The target is an Hsp20/alpha crystallin family protein from Exilibacterium tricleocarpae: MMAMTTSLSALMKSLLRLDAESHRGVAWQPLADIYRGENEWLLKVELAGVRAEDLQLRPQGRRLLLRGLRRDQLAPCIHISQSMEIAYNRFERVFDFAFDVEAARIETEYRDGMLYIHLRVGDIR

The starting binder is a nanobody (VHH): QVQLVESGGALVQPGGSLRLSCAASGFTFSIDNARWYRQAPGKEREWVAGMNKILDVKSYEDSVKGRFTISRDDARNTVYLQMNSLKPEDTAVYYCNVLWDGEYWGQGTQVTVSS

Predicted structure:
Amino acid sequence: MMAMTTSLSALMKSLLRLDAESHRGVAWQPLADIYRGENEWLLKVELAGVRAEDLQLRPQGRRLLLRGLRRDQLAPCIHISQSMEIAYNRFERVFDFAFDVEAARIETEYRDGMLYIHLRVGDIR
Amino acid sequence: QVQLVESGGALVQPGGSLRLSCAASGFTFSIDNARWYRQAPGKEREWVAGMNKILDVKSYEDSVKGRFTISRDDARNTVYLQMNSLKPEDTAVYYCNVLWDGEYWGQGTQVTVSS
């Protein structure tokens, strides 16, 4: 029996391409890993090529809103495009939580194109 | 209505100083990121300085490092660019840029450095 092992990867590439090619205000979504500990959360967000000053991280009720711009900085190009998969311009990712993110302590680190967001909550019910 | 308004641009002599302000109104909370750009006549708009509050980052284009300082005043929801040791090459219209639910630009303030 043969399994179709490429479908998830192909689907994810299609979804990312559709987001990047949709010009109706849809922003691309950064990939993220989410870790939970006792009264704390760690978010690890892949933002290669995004400058720190082009990030916006906004607590908004029970949501943590990540937005910004990935600017395409390719200098003059004399080559013909063969494959275009990387999304640029606006990005947006919303993280939903069961607690008030505005009351949480937020610490961040941005290095090597990875954004680390550490959320600490005082009272989880 | 969300607006950004720059001010503080003036004519100054080389070696002088100016402080530009970018006042934000209509935002529901404090500005957490900002960039200054400048555009000289006939040239492309270029990035000068940027900041991000939550990441605790300030960054500068190489030609202005040590002379320009970006800062903010949360109480006034205002971003500043302190420009010291001004040179004729700094002559440009300076624009403030903020990301919120989209990208916002002010209308610019003219800085002219000439004797």
């Amino acid at each position: 029996m043969m399994a179709m092992t490429t479908s998830l990867s192909a689907l994810m590439k299609s979804l990312l391409r559709l987001d990047a090619e949709s010009h109706r205000g849809v922003a691309w979504q950064p990939l993220a890993d989410i870790y939970r500990g006792e009264n704390e959360w760690l978010l690890k967000v892949e933002l290669a090529g995004v400058r720190a000053e082009d990030l916006q991280l906004r607590p908004q009720g029970r949501r943590l809103l990540l937005r910004g711009l990935r600017r395409d900085q390719l200098a003059p190009c004399i080559h013909i495009s063969q494959s275009m998969e990387i999304a640029y311009n606006r990005f947006e990712r919303v993280f939903d939580f069961a607690f008030d993110v505005e009351a949480a302590r937020i610490e961040t680190e941005y290095r090597d194109g990875m954004l680390y967001i550490h959320l600490r909550v005082g009272d989880i019910r | 209505q969300v607006q950004l308004v720059e001010s503080g641009g003036a004519l100054v002599q080389p070696g002088g100083s100016l402080r530009l302000s970018c006042a934000a109104s209509g935002f529901t909370f404090s500005i957490d990121n900002a960039r200054w750009y400048r555009q000289a006549p006939g040239k492309e708009r270029e990035w000068v300085a940027g900041m991000n509050k939550i990441l605790d980052v300030k960054s500068y284009e190489d030609s202005v490092k040590g002379r320009f300082t970006i800062s903010r005043d949360d109480a006034r929801n205002t971003v500043y660019l302190q420009m010291n040791s001004l040179k004729p090459e700094d002559t440009a219209v300076y624009y403030c840029n903020v990301l919120w639910d989209g990208e916002y630009w002010g209308q610019g303030t003219q800085v002219t450095v000439s004797s």

The site centres on two stretches of the target, Arg51 to Pro59 and Leu65 to Arg71, each part strand and part loop, with Arg90, Thr108 and Tyr110 nearby. It mixes acidic Glu53 and Asp54 with several arginines and with nonpolar residues such as Ala52, Leu57 and Leu69. Residues are numbered sequentially along each chain, not by an antibody scheme. All structures, and all judgments of whether a change helps or harms binding, are computed rather than measured. Each variant is built on the running best, initially the starting design.

The first variant combines D32S and R35K in CDR1. Binder Asp32 forms a salt bridge with target Arg58. Binder Arg35 forms another with target Asp54, rests against Glu53 and hydrogen-bonds to its backbone, and lies near the like-charged Arg71. The variant is predicted to bind far more weakly. It has no reliable bound structure, but serine cannot replace the charge of Asp32, which may contribute.

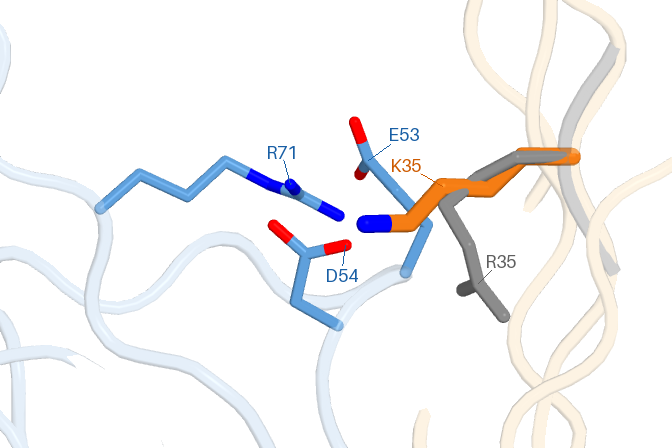
R35K overlaid on the earlier pose near target Glu53, Asp54 and Arg71, with the old side chain gray, the new one orange and target residues blue. These views use one predicted model apiece and draw its polar contacts as dashes; the text follows the consensus of the predictions, so the two can differ.

Next come F29Y in CDR1 and D101A in CDR3. Binder Phe29 lies against target Arg58, while Asp101 only grazes target Arg67. The pair is predicted to be deleterious. The model cannot place this variant with confidence, so neither the added hydroxyl nor the lost carboxylate can be singled out.

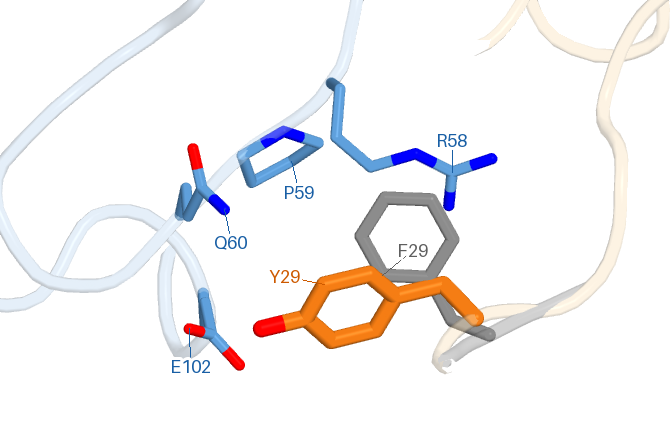
F29Y overlaid on the earlier pose, with target Arg58, Pro59 and Gln60.

D32L replaces the salt-bridge partner of target Arg58, and L55F enlarges a CDR2 leucine that nestles among target Ala52, Leu55 and Thr108. By the model, this variant is much less likely to bind. Its contacts are uncertain, though a lost charge pair and crowding by the ring are both plausible causes.

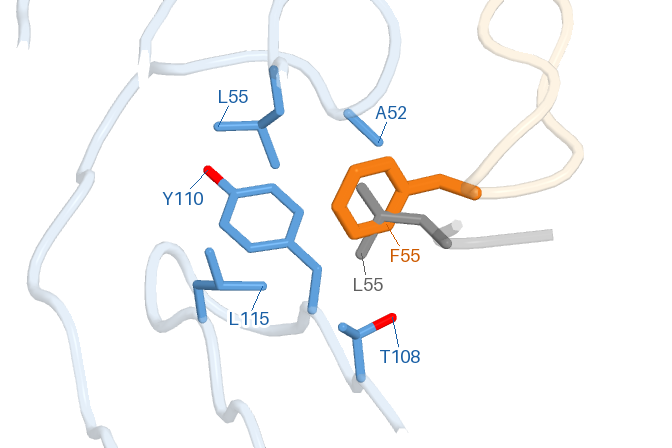
Binder L55F among target Ala52, Leu55, Thr108, Tyr110 and Leu115.

F29L, N52K and L99F alter all three CDRs. Binder Phe29 touches target Arg58, and Asn52 hydrogen-bonds to the backbone of target Ala52 and Leu55. Binder Leu99 contacts target Asp54 and Leu69 and makes a backbone hydrogen bond to Gln56. Predicted binding is far weaker, and no dependable pose emerges. A short amide suits close bonding to a backbone, a geometry that the long lysine may be unable to reproduce.

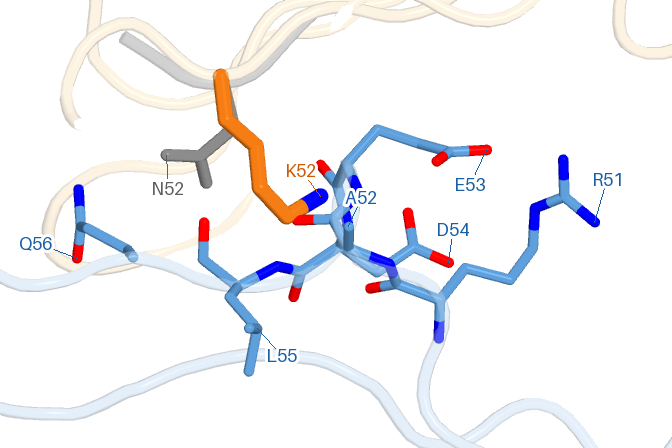
N52K overlaid on the earlier pose, beside target residues Arg51 to Gln56.

D32Y and G102W introduce two aromatic rings, one replacing the aspartate paired with target Arg58, the other a CDR3 glycine with no steady target contact. The combination is predicted to be strongly deleterious. Without a trustworthy structure, lost charge, added bulk and reduced loop flexibility all remain possible explanations.

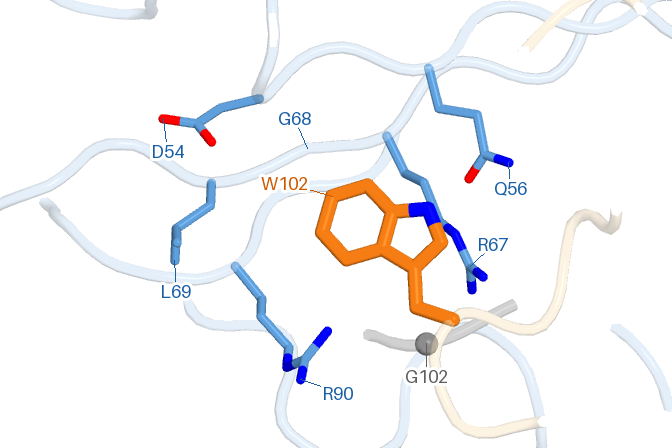
G102W with target Gln56, Arg67, Leu69 and Arg90.

R35H shortens the residue that engages target Glu53 and Asp54, and W100Y changes a CDR3 residue with a backbone hydrogen bond to target Arg67. This variant is less likely to bind, by the model. Its placement is unresolved. Histidine is mostly uncharged at neutral pH, but the two substitutions' effects cannot be separated.

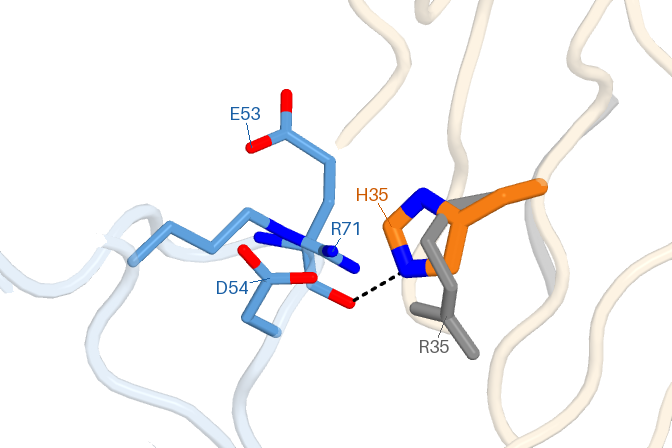
R35H beside target Glu53, Asp54 and Arg71.

The next variant carries D32N, I54L and V57S. Binder Asp32 pairs with target Arg58, Ile54 touches target Leu57 and makes a backbone hydrogen bond to Thr108, and binder Val57 covers target Ala52. It is predicted to bind far more weakly. No clear pose shows why, although neutralizing the aspartate and shrinking a nonpolar contact could each carry a cost.

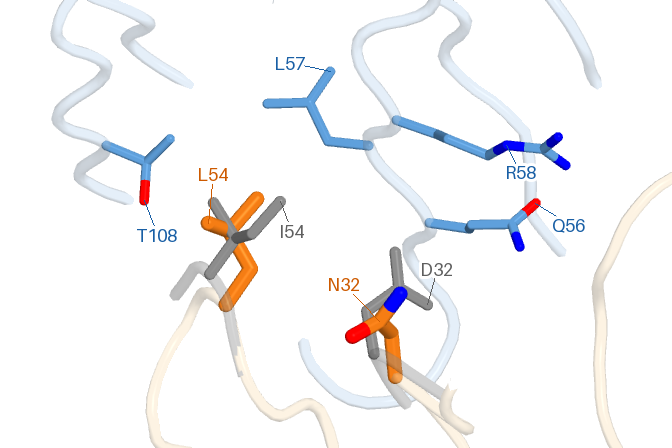
I54L and D32N with target Gln56, Leu57, Arg58 and Thr108.

D32N is then paired with W100D, changing the binder residues that meet target Arg58 and Arg67, respectively. The model finds binding much less likely and settles on no arrangement. Every variant lacking Asp32 has fared very poorly, which suggests that its salt bridge matters to the starting interface, though it is never changed alone.

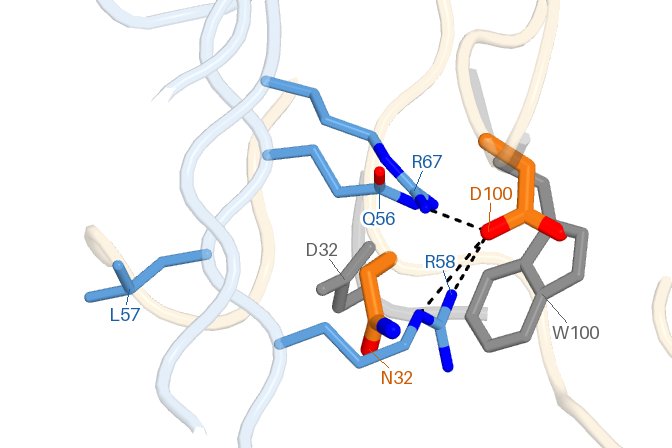
W100D and D32N with target Gln56, Leu57, Arg58 and Arg67.

V57F, D101N and G102Y act on lightly engaged positions: binder Val57 touches target Ala52, Asp101 brushes target Arg67, and Gly102 has no lasting partner. The set is predicted to be deleterious. The new contacts cannot be assigned, and the sparse old ones do not explain the result.

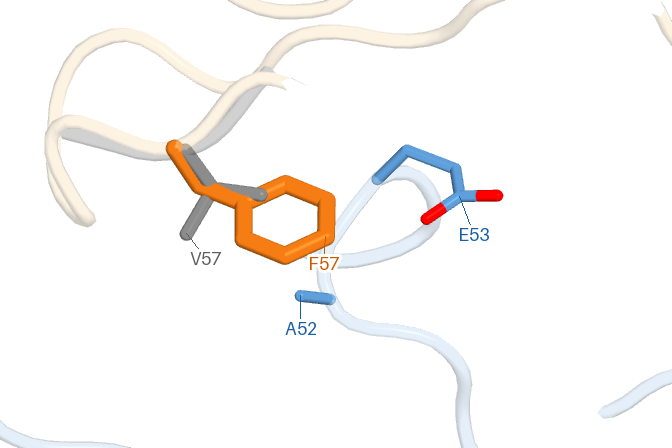
V57F next to target Ala52 and Glu53.

F29L, I54L and L99Y exchange three nonpolar side chains, which lie against target Arg58, Leu57, and the Asp54 and Leu69 pair, respectively. The variant is predicted to bind much more weakly and has no well-defined pose. Both variants with a ring at binder position 99 do poorly, hinting at limited room, but both also carry F29L.

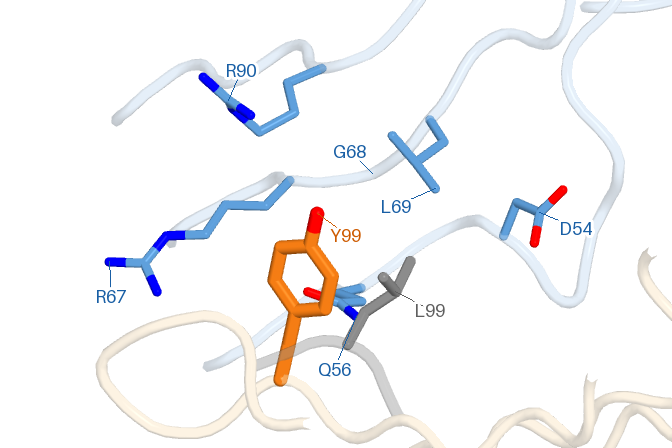
L99Y with target Asp54, Gln56, Gly68 and Leu69.

V57L lengthens the side chain on target Ala52, while G102L adds one where glycine makes no consistent contact. By the model, binding becomes less likely. The geometry is uncertain, but the result fits the earlier enlargements at these positions and may reflect a need for compact residues at one or both.

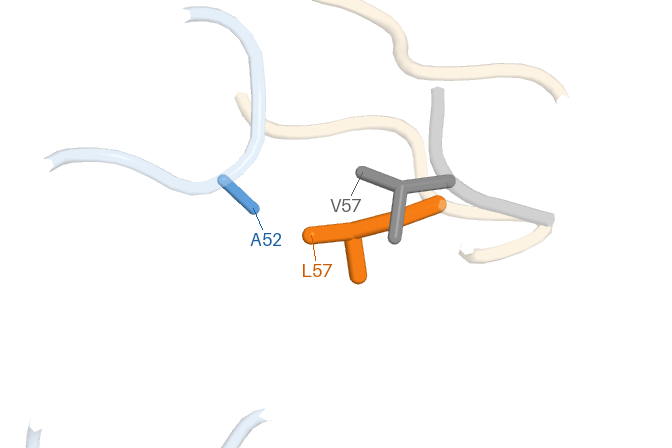
V57L beside target Ala52.

F29L, I54V and L55D follow. Binder Phe29 and Ile54 rest on target Arg58 and Leu57, and binder Leu55 sits among target Ala52, Leu55 and Thr108. The substitutions are predicted to be strongly deleterious. No reliable complex is obtained, but burying a carboxylate in largely nonpolar surroundings is a likely penalty.

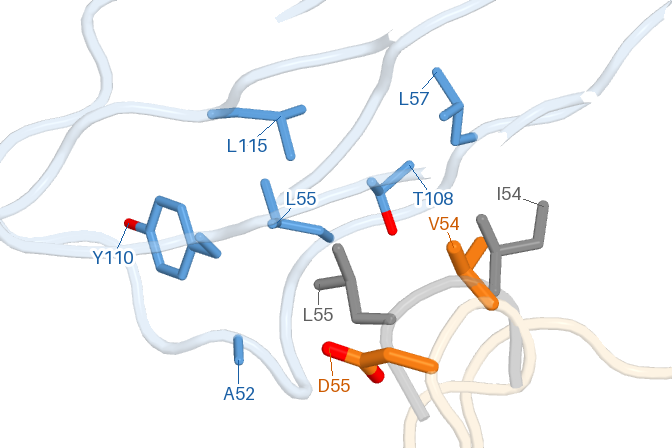
Binder L55D and I54V overlaid on the earlier pose, with target Ala52, Leu55, Leu57 and Thr108.

Another variant joins I54R with L99V. Binder Ile54 contacts target Leu57 and Thr108, while Leu99 contacts target Asp54, Gln56 and Leu69. It is predicted to bind more tightly and becomes the running best.

Binder Arg54 keeps the Leu57 contact and the backbone hydrogen bond to Thr108, and now also packs against that threonine. Val99 loses the bond to target Gln56 but touches Gly68 as well as Asp54 and Leu69. Elsewhere, binder Phe29 and Asp32 gain contacts with Gln56, while Arg35 loses its bond to the Glu53 backbone and framework Trp47 leaves target Arg51 and Glu53. Arginine's long aliphatic stem may cover more surface, and valine may seat CDR3 more closely, but neither effect is isolated.

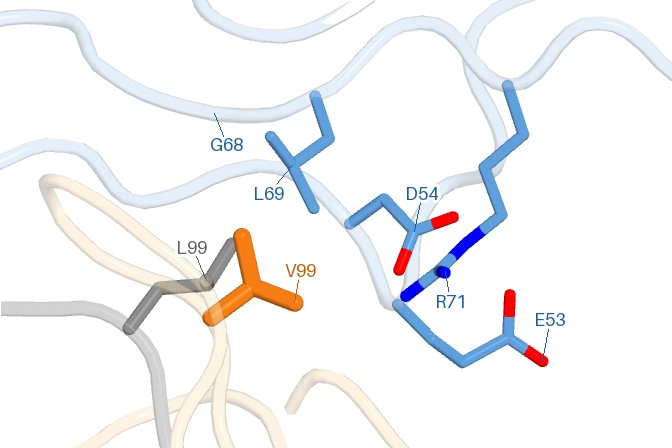
L99V with target Asp54, Gly68 and Leu69.

On this background come R35S and V99I. Binder Arg35 still touches target Glu53 and pairs with Asp54, but lies close to both Arg51 and Arg71. Val99 rests on target Asp54, Gly68 and Leu69. The pair is predicted to be beneficial, and both substitutions are carried forward.

Ser35 scarcely reaches the two acidic residues, and Ile99 contacts Asp54 and Leu69 but not Gly68. In the binder's framework, Tyr37 gains a hydrogen bond to target Arg71 and Trp47 returns to Arg51, while Phe29 and Asp32 give up their contacts with target Gln56. Relief of repulsion between arginines may outweigh the lost salt bridge. The earlier R35H variant showed no such benefit, so side-chain size or the accompanying substitutions probably matter too.

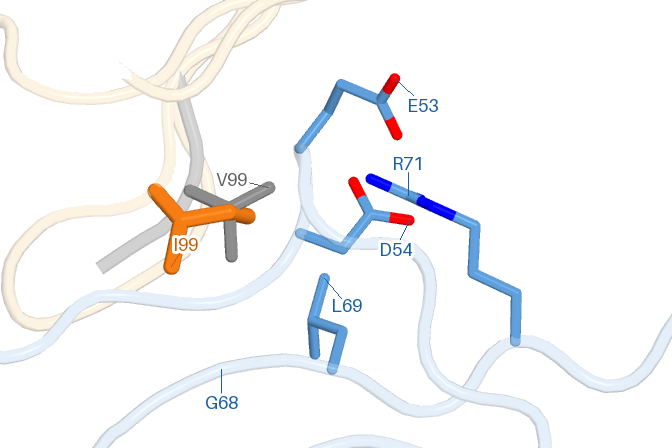
V99I with target Asp54, Gly68, Leu69 and Arg71.

F29W, N33S and I99V are tried together. In the running best, Phe29 has no stable target contact, Asn33 only skims target Glu53, Leu55 and Gln56, and Ile99 lies on target Asp54 and Leu69. The variant is more likely to bind, by the model, and takes over as the running best.

Trp29 lies against target Arg58. Ser33 touches target Glu53 and hydrogen-bonds to Gln56 and the backbone of target Leu55. Val99 contacts target Gly68 and Leu69 and makes a backbone hydrogen bond to Gln56. Nearby, binder Trp100 gains packing with target Leu65 and Arg67, and Asp101 with Arg67. The small serine plausibly lets the target strand approach within hydrogen-bonding distance, while the broad indole offers arginine a flat face, though the credit cannot be divided.

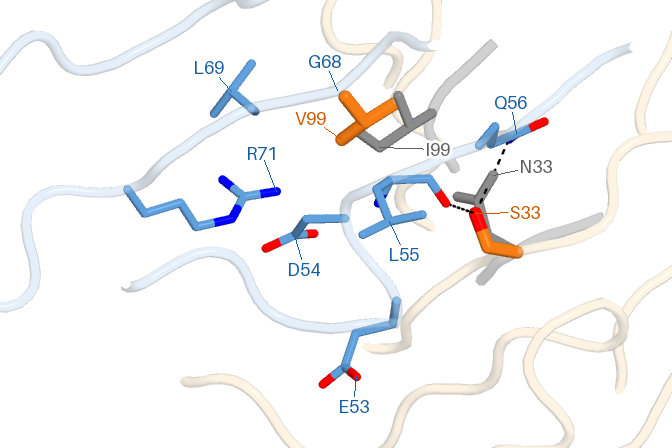
I99V and N33S with target Glu53, Leu55, Gln56, Gly68 and Leu69.

S30Y, R54I and D101Y again touch all three CDRs. Binder Ser30 makes a backbone hydrogen bond to target Arg58. Arg54 packs against and hydrogen-bonds with target Leu57 and Thr108. Asp101 rests on target Arg67 and makes a backbone hydrogen bond to Arg90. The variant is predicted to bind more weakly, so the running best stands.

Tyr30 preserves the bond to Arg58. Ile54 keeps the Leu57 packing and the backbone bond to Thr108, but loses the bond to the Leu57 backbone and the packing on Thr108. Tyr101 adds a hydrogen bond to Arg67 and loses the one to Arg90. These losses probably outweigh the gain, consistent with a preference for arginine at binder position 54.

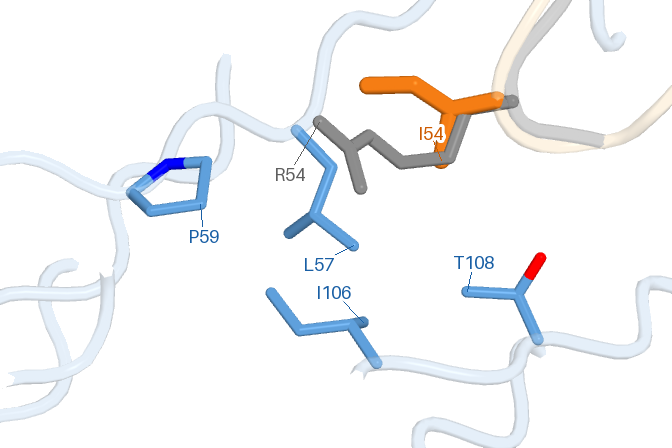
R54I among target Leu57, Pro59, Ile106 and Thr108.

The best design overall carries F29W, N33S, R35S, I54R and L99V, and is predicted to bind far more tightly than the start, with a confidently modelled interface: QVQLVESGGALVQPGGSLRLSCAASGFTWSIDSASWYRQAPGKEREWVAGMNKRLDVKSYEDSVKGRFTISRDDARNTVYLQMNSLKPEDTAVYYCNVVWDGEYWGQGTQVTVSS

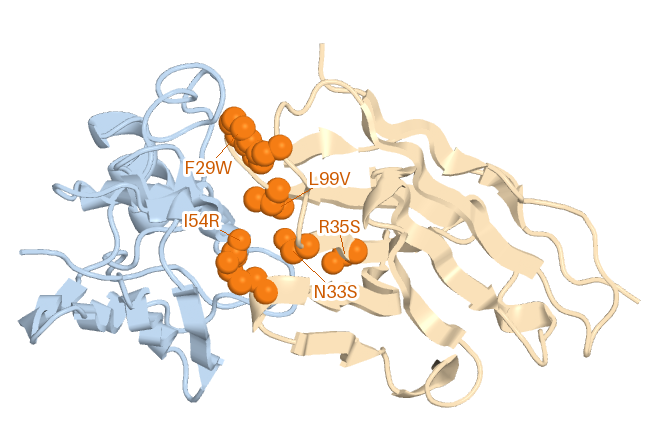
The final complex, with the target pale blue, the binder pale orange and side chains that differ from the start as orange spheres.

The predictions favor a binder that hydrogen-bonds along the target segment from Ala52 to Arg58, using short polar side chains at binder positions 33 and 52 and a long arginine at 54. Packing surrounds these bonds: binder Leu55 and Val57 cover target Ala52, a compact Val99 fits over target Gly68 and Leu69, and binder Trp29 and Trp100 both meet target Arg58. Binder Tyr37, Asn97 and Glu103 supply polar and acidic partners for target Arg71, while binder Trp47 and Ser59 engage target Glu53. At binder position 35, near two target arginines, a small neutral residue appears suitable.

The predictions disfavor variants with rings at binder position 99, lysine at 52, aspartate or phenylalanine at 55, leucine at 29, or added bulk at 57 and 102. They also argue against replacing Asp32 in the starting design, although its salt bridge is not among the final contacts. Because every variant changes several residues, these preferences are best supported in the combinations tried.